How does a small protein grip a surface where greasy side chains sit among polar ones? The site considered here, on an HPr domain-containing protein from Bacillaceae, mixes leucines with serines, amides and charged residues. A binder has to cover nonpolar carbon while compensating any polar group that it cuts off from water. Everything said here about structures and binding outcomes comes from computational prediction, with nothing measured.

The target sequence is: MKTYFMIQEKIKPAWIQEMVIKANEFEKCQIYLECNALRINAKSQLSMSLLNGMQGVCCVSAHGENSRTAVDALRSLGTKVLN

The starting design, a helical minibinder of 94 residues, is: GKKVVYERFIELFALFSESELEKMLKAAEKVGYKESPKAGLNVFINVLSKKAGKKKVIDLFQELKKVENLSDKQLAKTIYDFGKAVVQLKRLNQ

In silico complex, binder last:
Amino acid sequence: MKTYFMIQEKIKPAWIQEMVIKANEFEKCQIYLECNALRINAKSQLSMSLLNGMQGVCCVSAHGENSRTAVDALRSLGTKVLN
Amino acid sequence: GKKVVYERFIELFALFSESELEKMLKAAEKVGYKESPKAGLNVFINVLSKKAGKKKVIDLFQELKKVENLSDKQLAKTIYDFGKAVVQLKRLNQ
């Protein structure tokens, strides 16, 4: 399952933290975030920190149990004005 | 804090070329880092210590393990995944 969303502002540490926390709520699926052709394990705070300062179109993908719910939750959170 | 640990990992891996990191990741795969996480961690420590002090690398790994509350298995996977992401980033910047 995958979906796309737009980030209008540069990614900040608070945004990364919220996305990682949300991704870890989905224990039985793998979740990846792709931004600027960089594909990252969304459950890893360390790896997600590489996205700091990036912007544009992101692709979130999930594989496993509740993958549709996971993708929808991350898209919804990622498009909020939390930045 | 946590932010300092992540910045230090980024700085550490920045010292190495794409080729050096790729070799490290393949070596970790060959020792079976998933089934033998301590062997995988030893591969990472040995390679990364070539351009940074061994104590500094070990301390950084222990701090990451602490702040993320990771097992050795989770730590090895986390460092491997980060290394793959850094390799991808270096390829994009070529």

In the starting model, the binder's first helix sets Y6, F9 and I10 against a patch formed by target Q45, L46 and L50. Its fifth helix adds T78, F82 and V86 on the same leucines, while D81, Q88 and L92 reach the target stretch from A37 to N41. Each variant makes one replacement in the binder and is compared with the baseline, the best design so far.

What happens with D to T at position 81? Predicted affinity falls sharply, so aspartate stays. D81 hydrogen bonds to target N41, whereas the threonine variant cannot be placed reliably on the target. A neutral, branched side chain probably cannot stand in for the carboxylate.

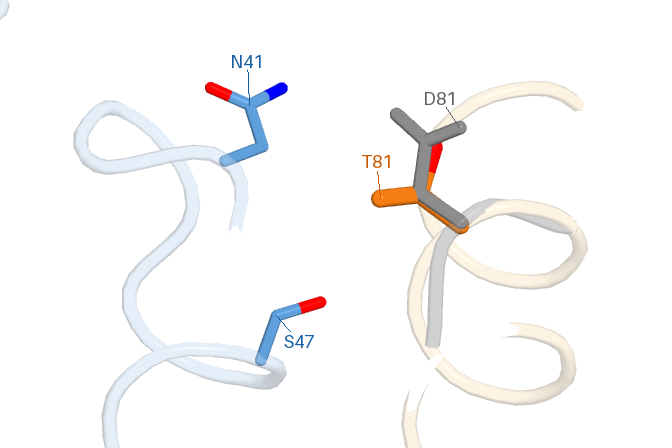
D to T at position 81, laid onto the earlier pose, with the old side chain gray, the new one orange and target N41 and S47 blue. Here and below, any dashes link polar atoms that lie close in one sampled model; a bond that most other predictions lack is treated as absent in the text.

How does T to Q at position 78 fare? This variant is predicted to bind better and becomes the baseline. Threonine rests against target L46, while glutamine lies against target S44 and hydrogen bonds to it. The longer side chain seems to bring its amide within reach of a polar partner.

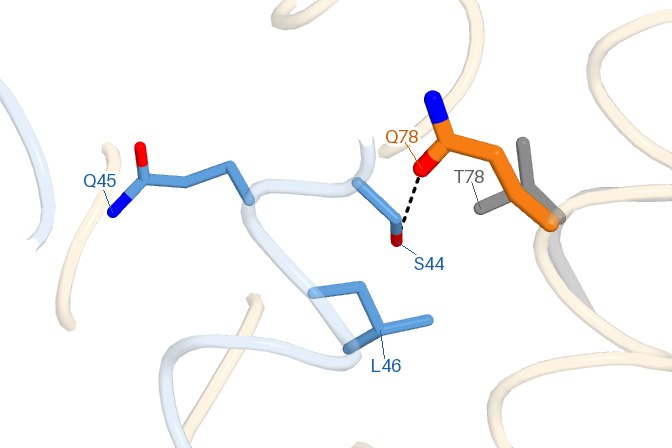
T to Q at position 78, with target S44, Q45 and L46.

What does Y to R at position 6 do? It is expected to hurt, and tyrosine is retained. Y6 touches target Q45, L46 and S49, and arginine keeps only the first two. A flexible, charged chain may cover this patch less well than a flat ring.

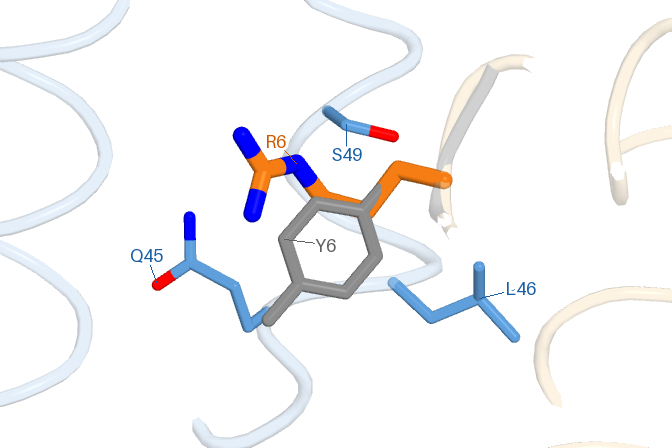
Y to R at position 6, with target Q45, L46 and S49.

What follows from V to T at position 4? Predicted affinity rises, and T4 is carried forward. Neither residue at this loop position keeps a steady hold on the target. Elsewhere, binder L92 regains a contact with target L38 seen in the starting model, so the effect may be indirect, but local contacts do not explain it.

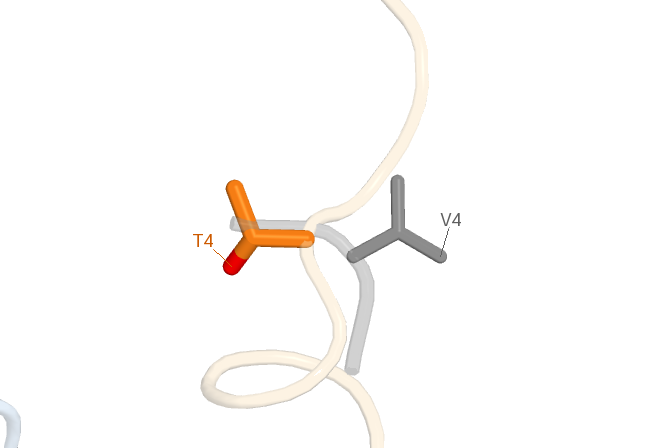
V to T at position 4, with no target residue near enough to draw.

Does A to V at position 28 make a difference? The replacement is predicted to be harmless but brings no gain, so the baseline stands. In the second helix, neither side chain makes lasting contact with the target, and the extra carbon apparently has nothing there to cover.

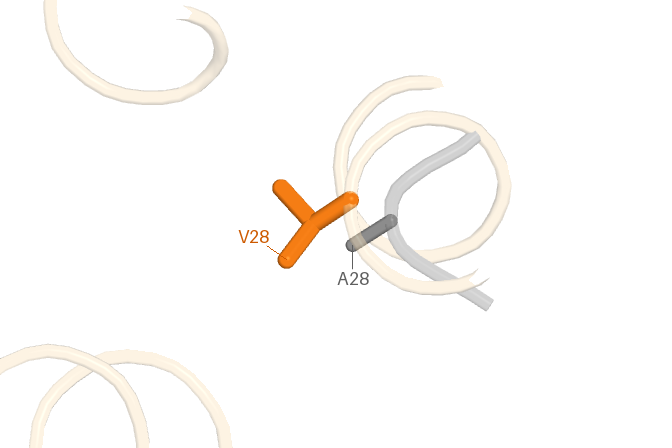
A to V at position 28, with no target residue close by.

And S to K at position 19? Predicted affinity stays about level, and serine remains. This second-helix position engages the target with neither residue, which probably explains why a new charge matters so little.

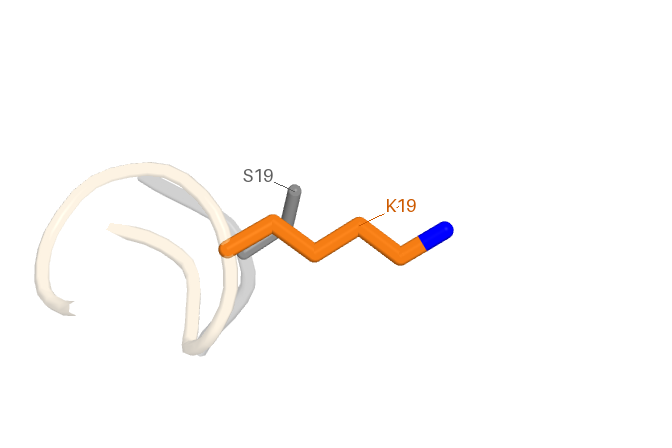
S to K at position 19, with no target residue in drawing range.

What comes of L to Q at position 64? The variant is predicted to bind worse and is set aside. Both residues only graze target L46 from the fourth helix, so interface contacts offer little explanation. Leucine may support the binder's own packing in a way that polar glutamine cannot.

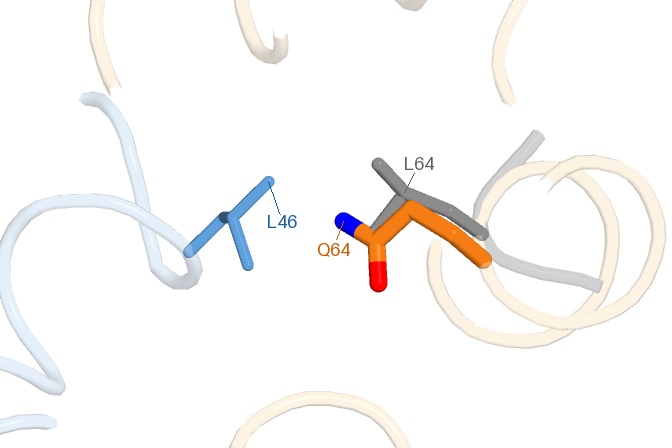
L to Q at position 64, with target L46.

How does the complex respond to Y to K at position 6? The replacement is predicted to destabilize it greatly, so Y6 stays. In this baseline tyrosine meets target Q45 and L46, and lysine touches both plus S49. Reaching more residues need not mean fitting better. Together with the arginine variant, this suggests that the patch prefers an aromatic ring to a flexible cation.

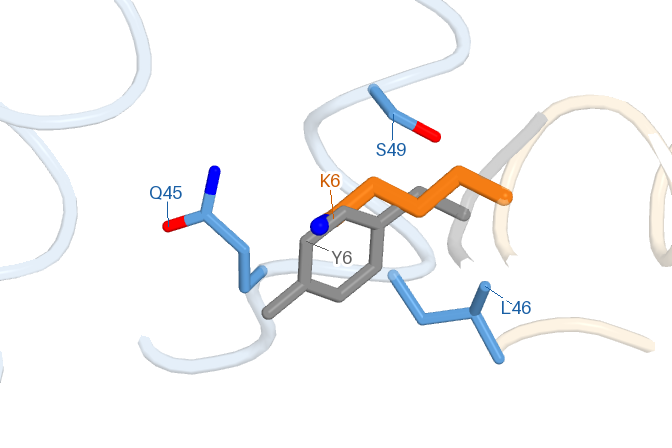
Y to K at position 6, with target Q45, L46 and S49.

What is the effect of F to R at position 82? It is predicted to be very harmful and is not kept. The F82 ring sits against target L46 and L50, and its backbone hydrogen bonds to target S47. With arginine, no dependable bound arrangement emerges, plausibly because leucines cannot compensate a charge removed from water.

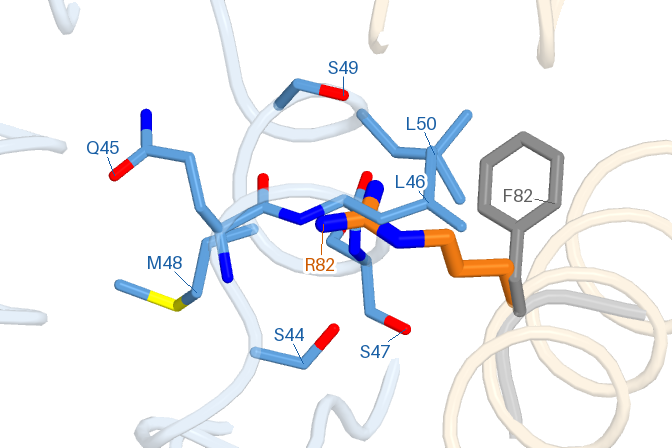
F to R at position 82, laid onto the earlier pose, with target residues S44 through L50.

Where does E to L at position 68 lead? It is predicted to stabilize the complex, and L68 joins the baseline. Glutamate in the fourth helix hardly reaches target Q45, whereas leucine settles against it, perhaps using the carbon portion of that polar side chain. Binder Q78 also gains a hydrogen bond to the backbone of target L46, and binder Q88 now leans on target R39.

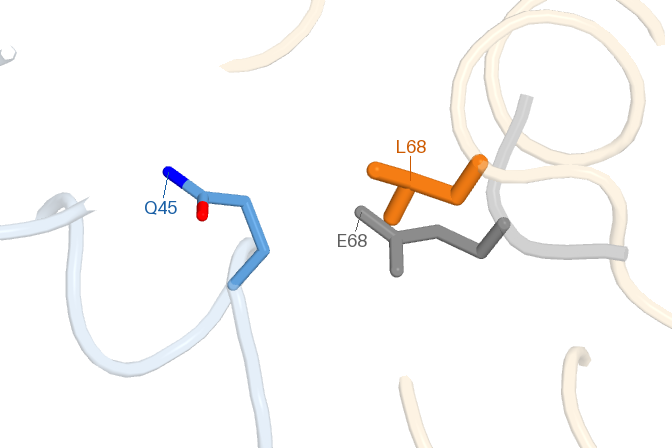
E to L at position 68, with target Q45.

What about Q to L at position 88? Predicted affinity falls, so glutamine is kept. Q88 lies along target L38 and R39 and hydrogen bonds to the R39 backbone. Leucine, whose side chain cannot make that bond, touches only L38, and binder L92 loses its own contact with L38. The amide likely anchors this end of the helix to the target strand.

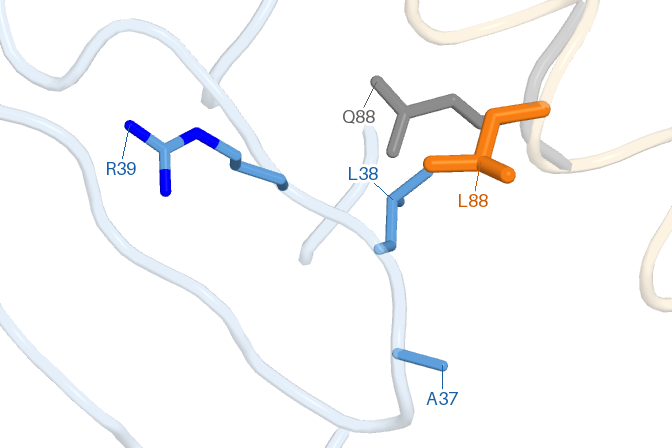
Q to L at position 88, with target A37, L38 and R39.

How does I to E at position 10 turn out? The variant is predicted to bind about as well, and the baseline keeps isoleucine. Both side chains contact target L50. Glutamate may offer its methylene groups to the leucine while leaving its charge in water.

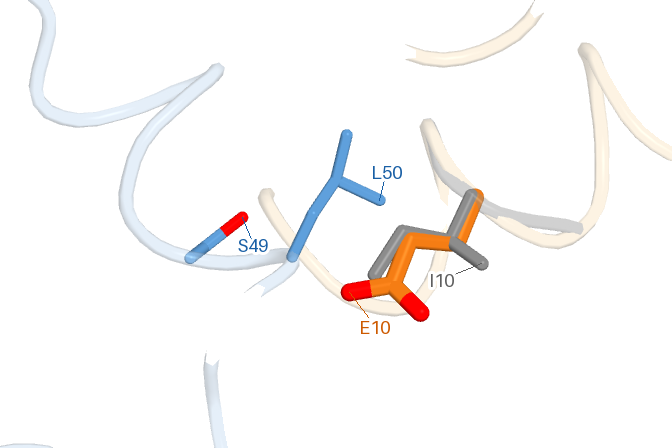
I to E at position 10, with target S49 and L50.

What does Q to R at position 78 bring? It is expected to hurt badly, and Q78 remains. Glutamine nestles against target S44 and hydrogen bonds to both S44 and the L46 backbone, but the arginine variant has no trustworthy placement. Its larger, charged head probably fits poorly where a neutral amide sits well.

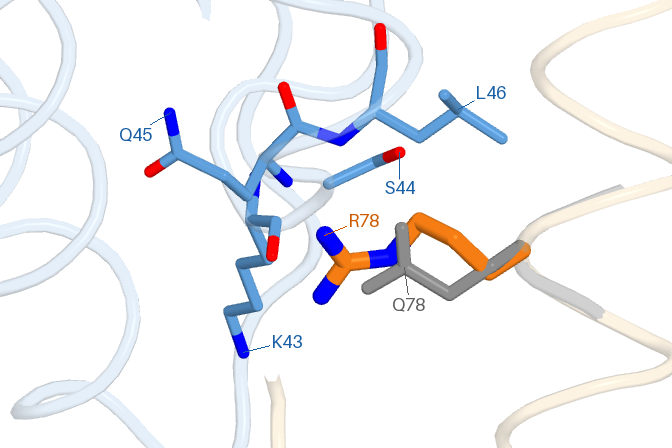
Q to R at position 78, laid onto the earlier pose, with target K43, S44, Q45 and L46.

What results from A to D at position 27? Predicted affinity is essentially unchanged, and alanine stays. Neither residue has a persistent target contact, in keeping with the other second-helix positions tried.

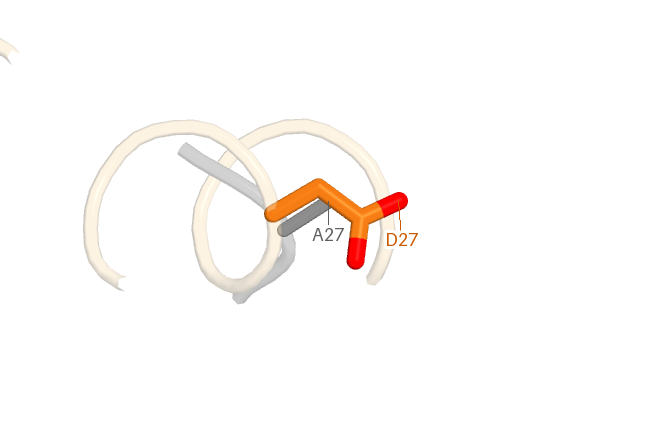
A to D at position 27, with no target residue near enough to show.

How does D to S at position 81 compare? It is predicted to be harmful, so D81 is retained. Serine hydrogen bonds to target S47 in place of aspartate's bond to N41. Since threonine also fares poorly, a hydroxyl appears to be an inadequate substitute for this carboxylate, even when it finds another partner.

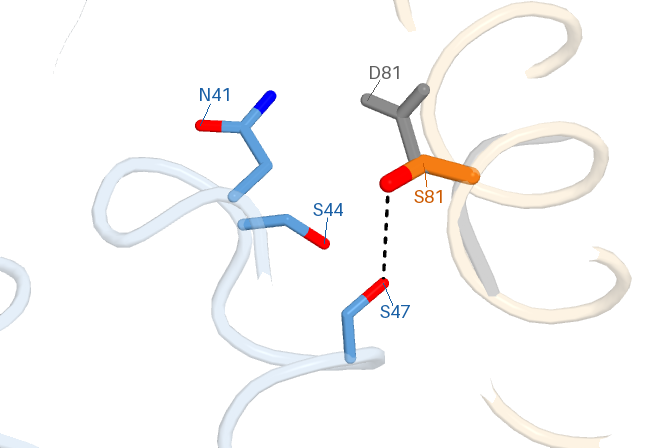
D to S at position 81, with target N41, S44 and S47.

What does F to R at position 82 do now that the baseline carries L68? Predicted affinity again falls steeply, and phenylalanine stays. F82 still covers target L46 and L50 and bonds through its backbone to S47, while the variant again lacks a reliable bound position. The gain at position 68 apparently cannot offset losing this ring.

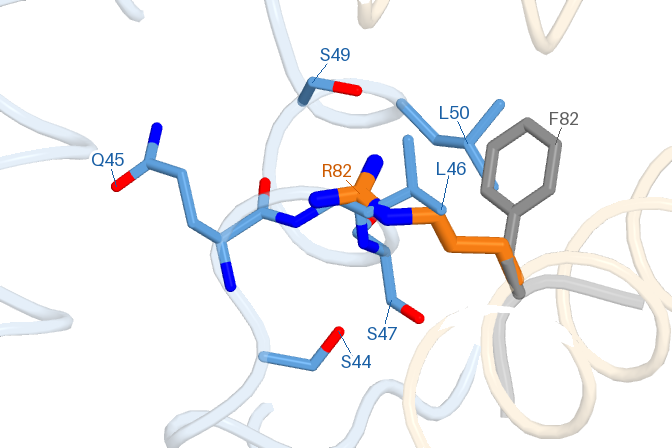
F to R at position 82, laid onto the earlier pose, with target residues including L46, S47 and L50.

The best design overall carries V to T at position 4, E to L at position 68 and T to Q at position 78. It is predicted to bind far better than the start, with a confidently modelled interface.

Its sequence is: GKKTVYERFIELFALFSESELEKMLKAAEKVGYKESPKAGLNVFINVLSKKAGKKKVIDLFQELKKVLNLSDKQLAKQIYDFGKAVVQLKRLNQ

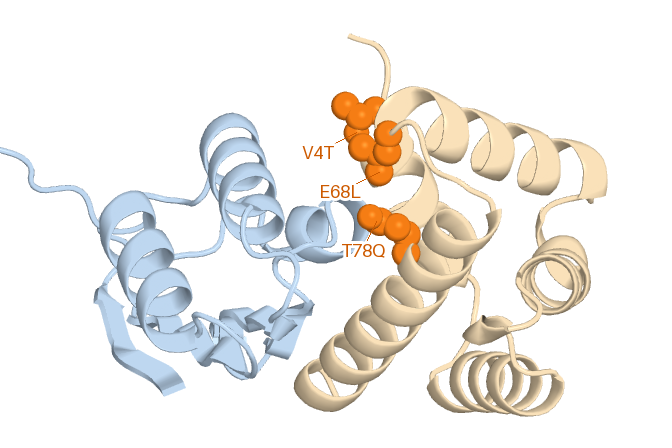
The whole final complex, with the target pale blue, the binder pale orange and the side chains that differ from the start as orange spheres.

The predictions favor a binder that covers target L46 and L50 with aromatic and nonpolar side chains. The rings of binder Y6 and F82 appear especially important, with F9, I10 and V86 completing the cover, although position 10 tolerates glutamate. Leucine is favored at binder position 68, against target Q45, and at position 64, while threonine is favored at position 4 for reasons the contacts leave unclear.

Around that patch, the predictions favor specific polar partners: a neutral amide at binder position 78 for target S44 and the L46 backbone, a carboxylate at 81 for target N41, and an amide at 88 for the backbone of target R39, with binder L92 resting on target A37 and L38. They argue against long, positively charged side chains at binder positions 6, 78 and 82, small hydroxyl side chains at 81, glutamine at 64, and leucine in place of the hydrogen-bonding amide at 88.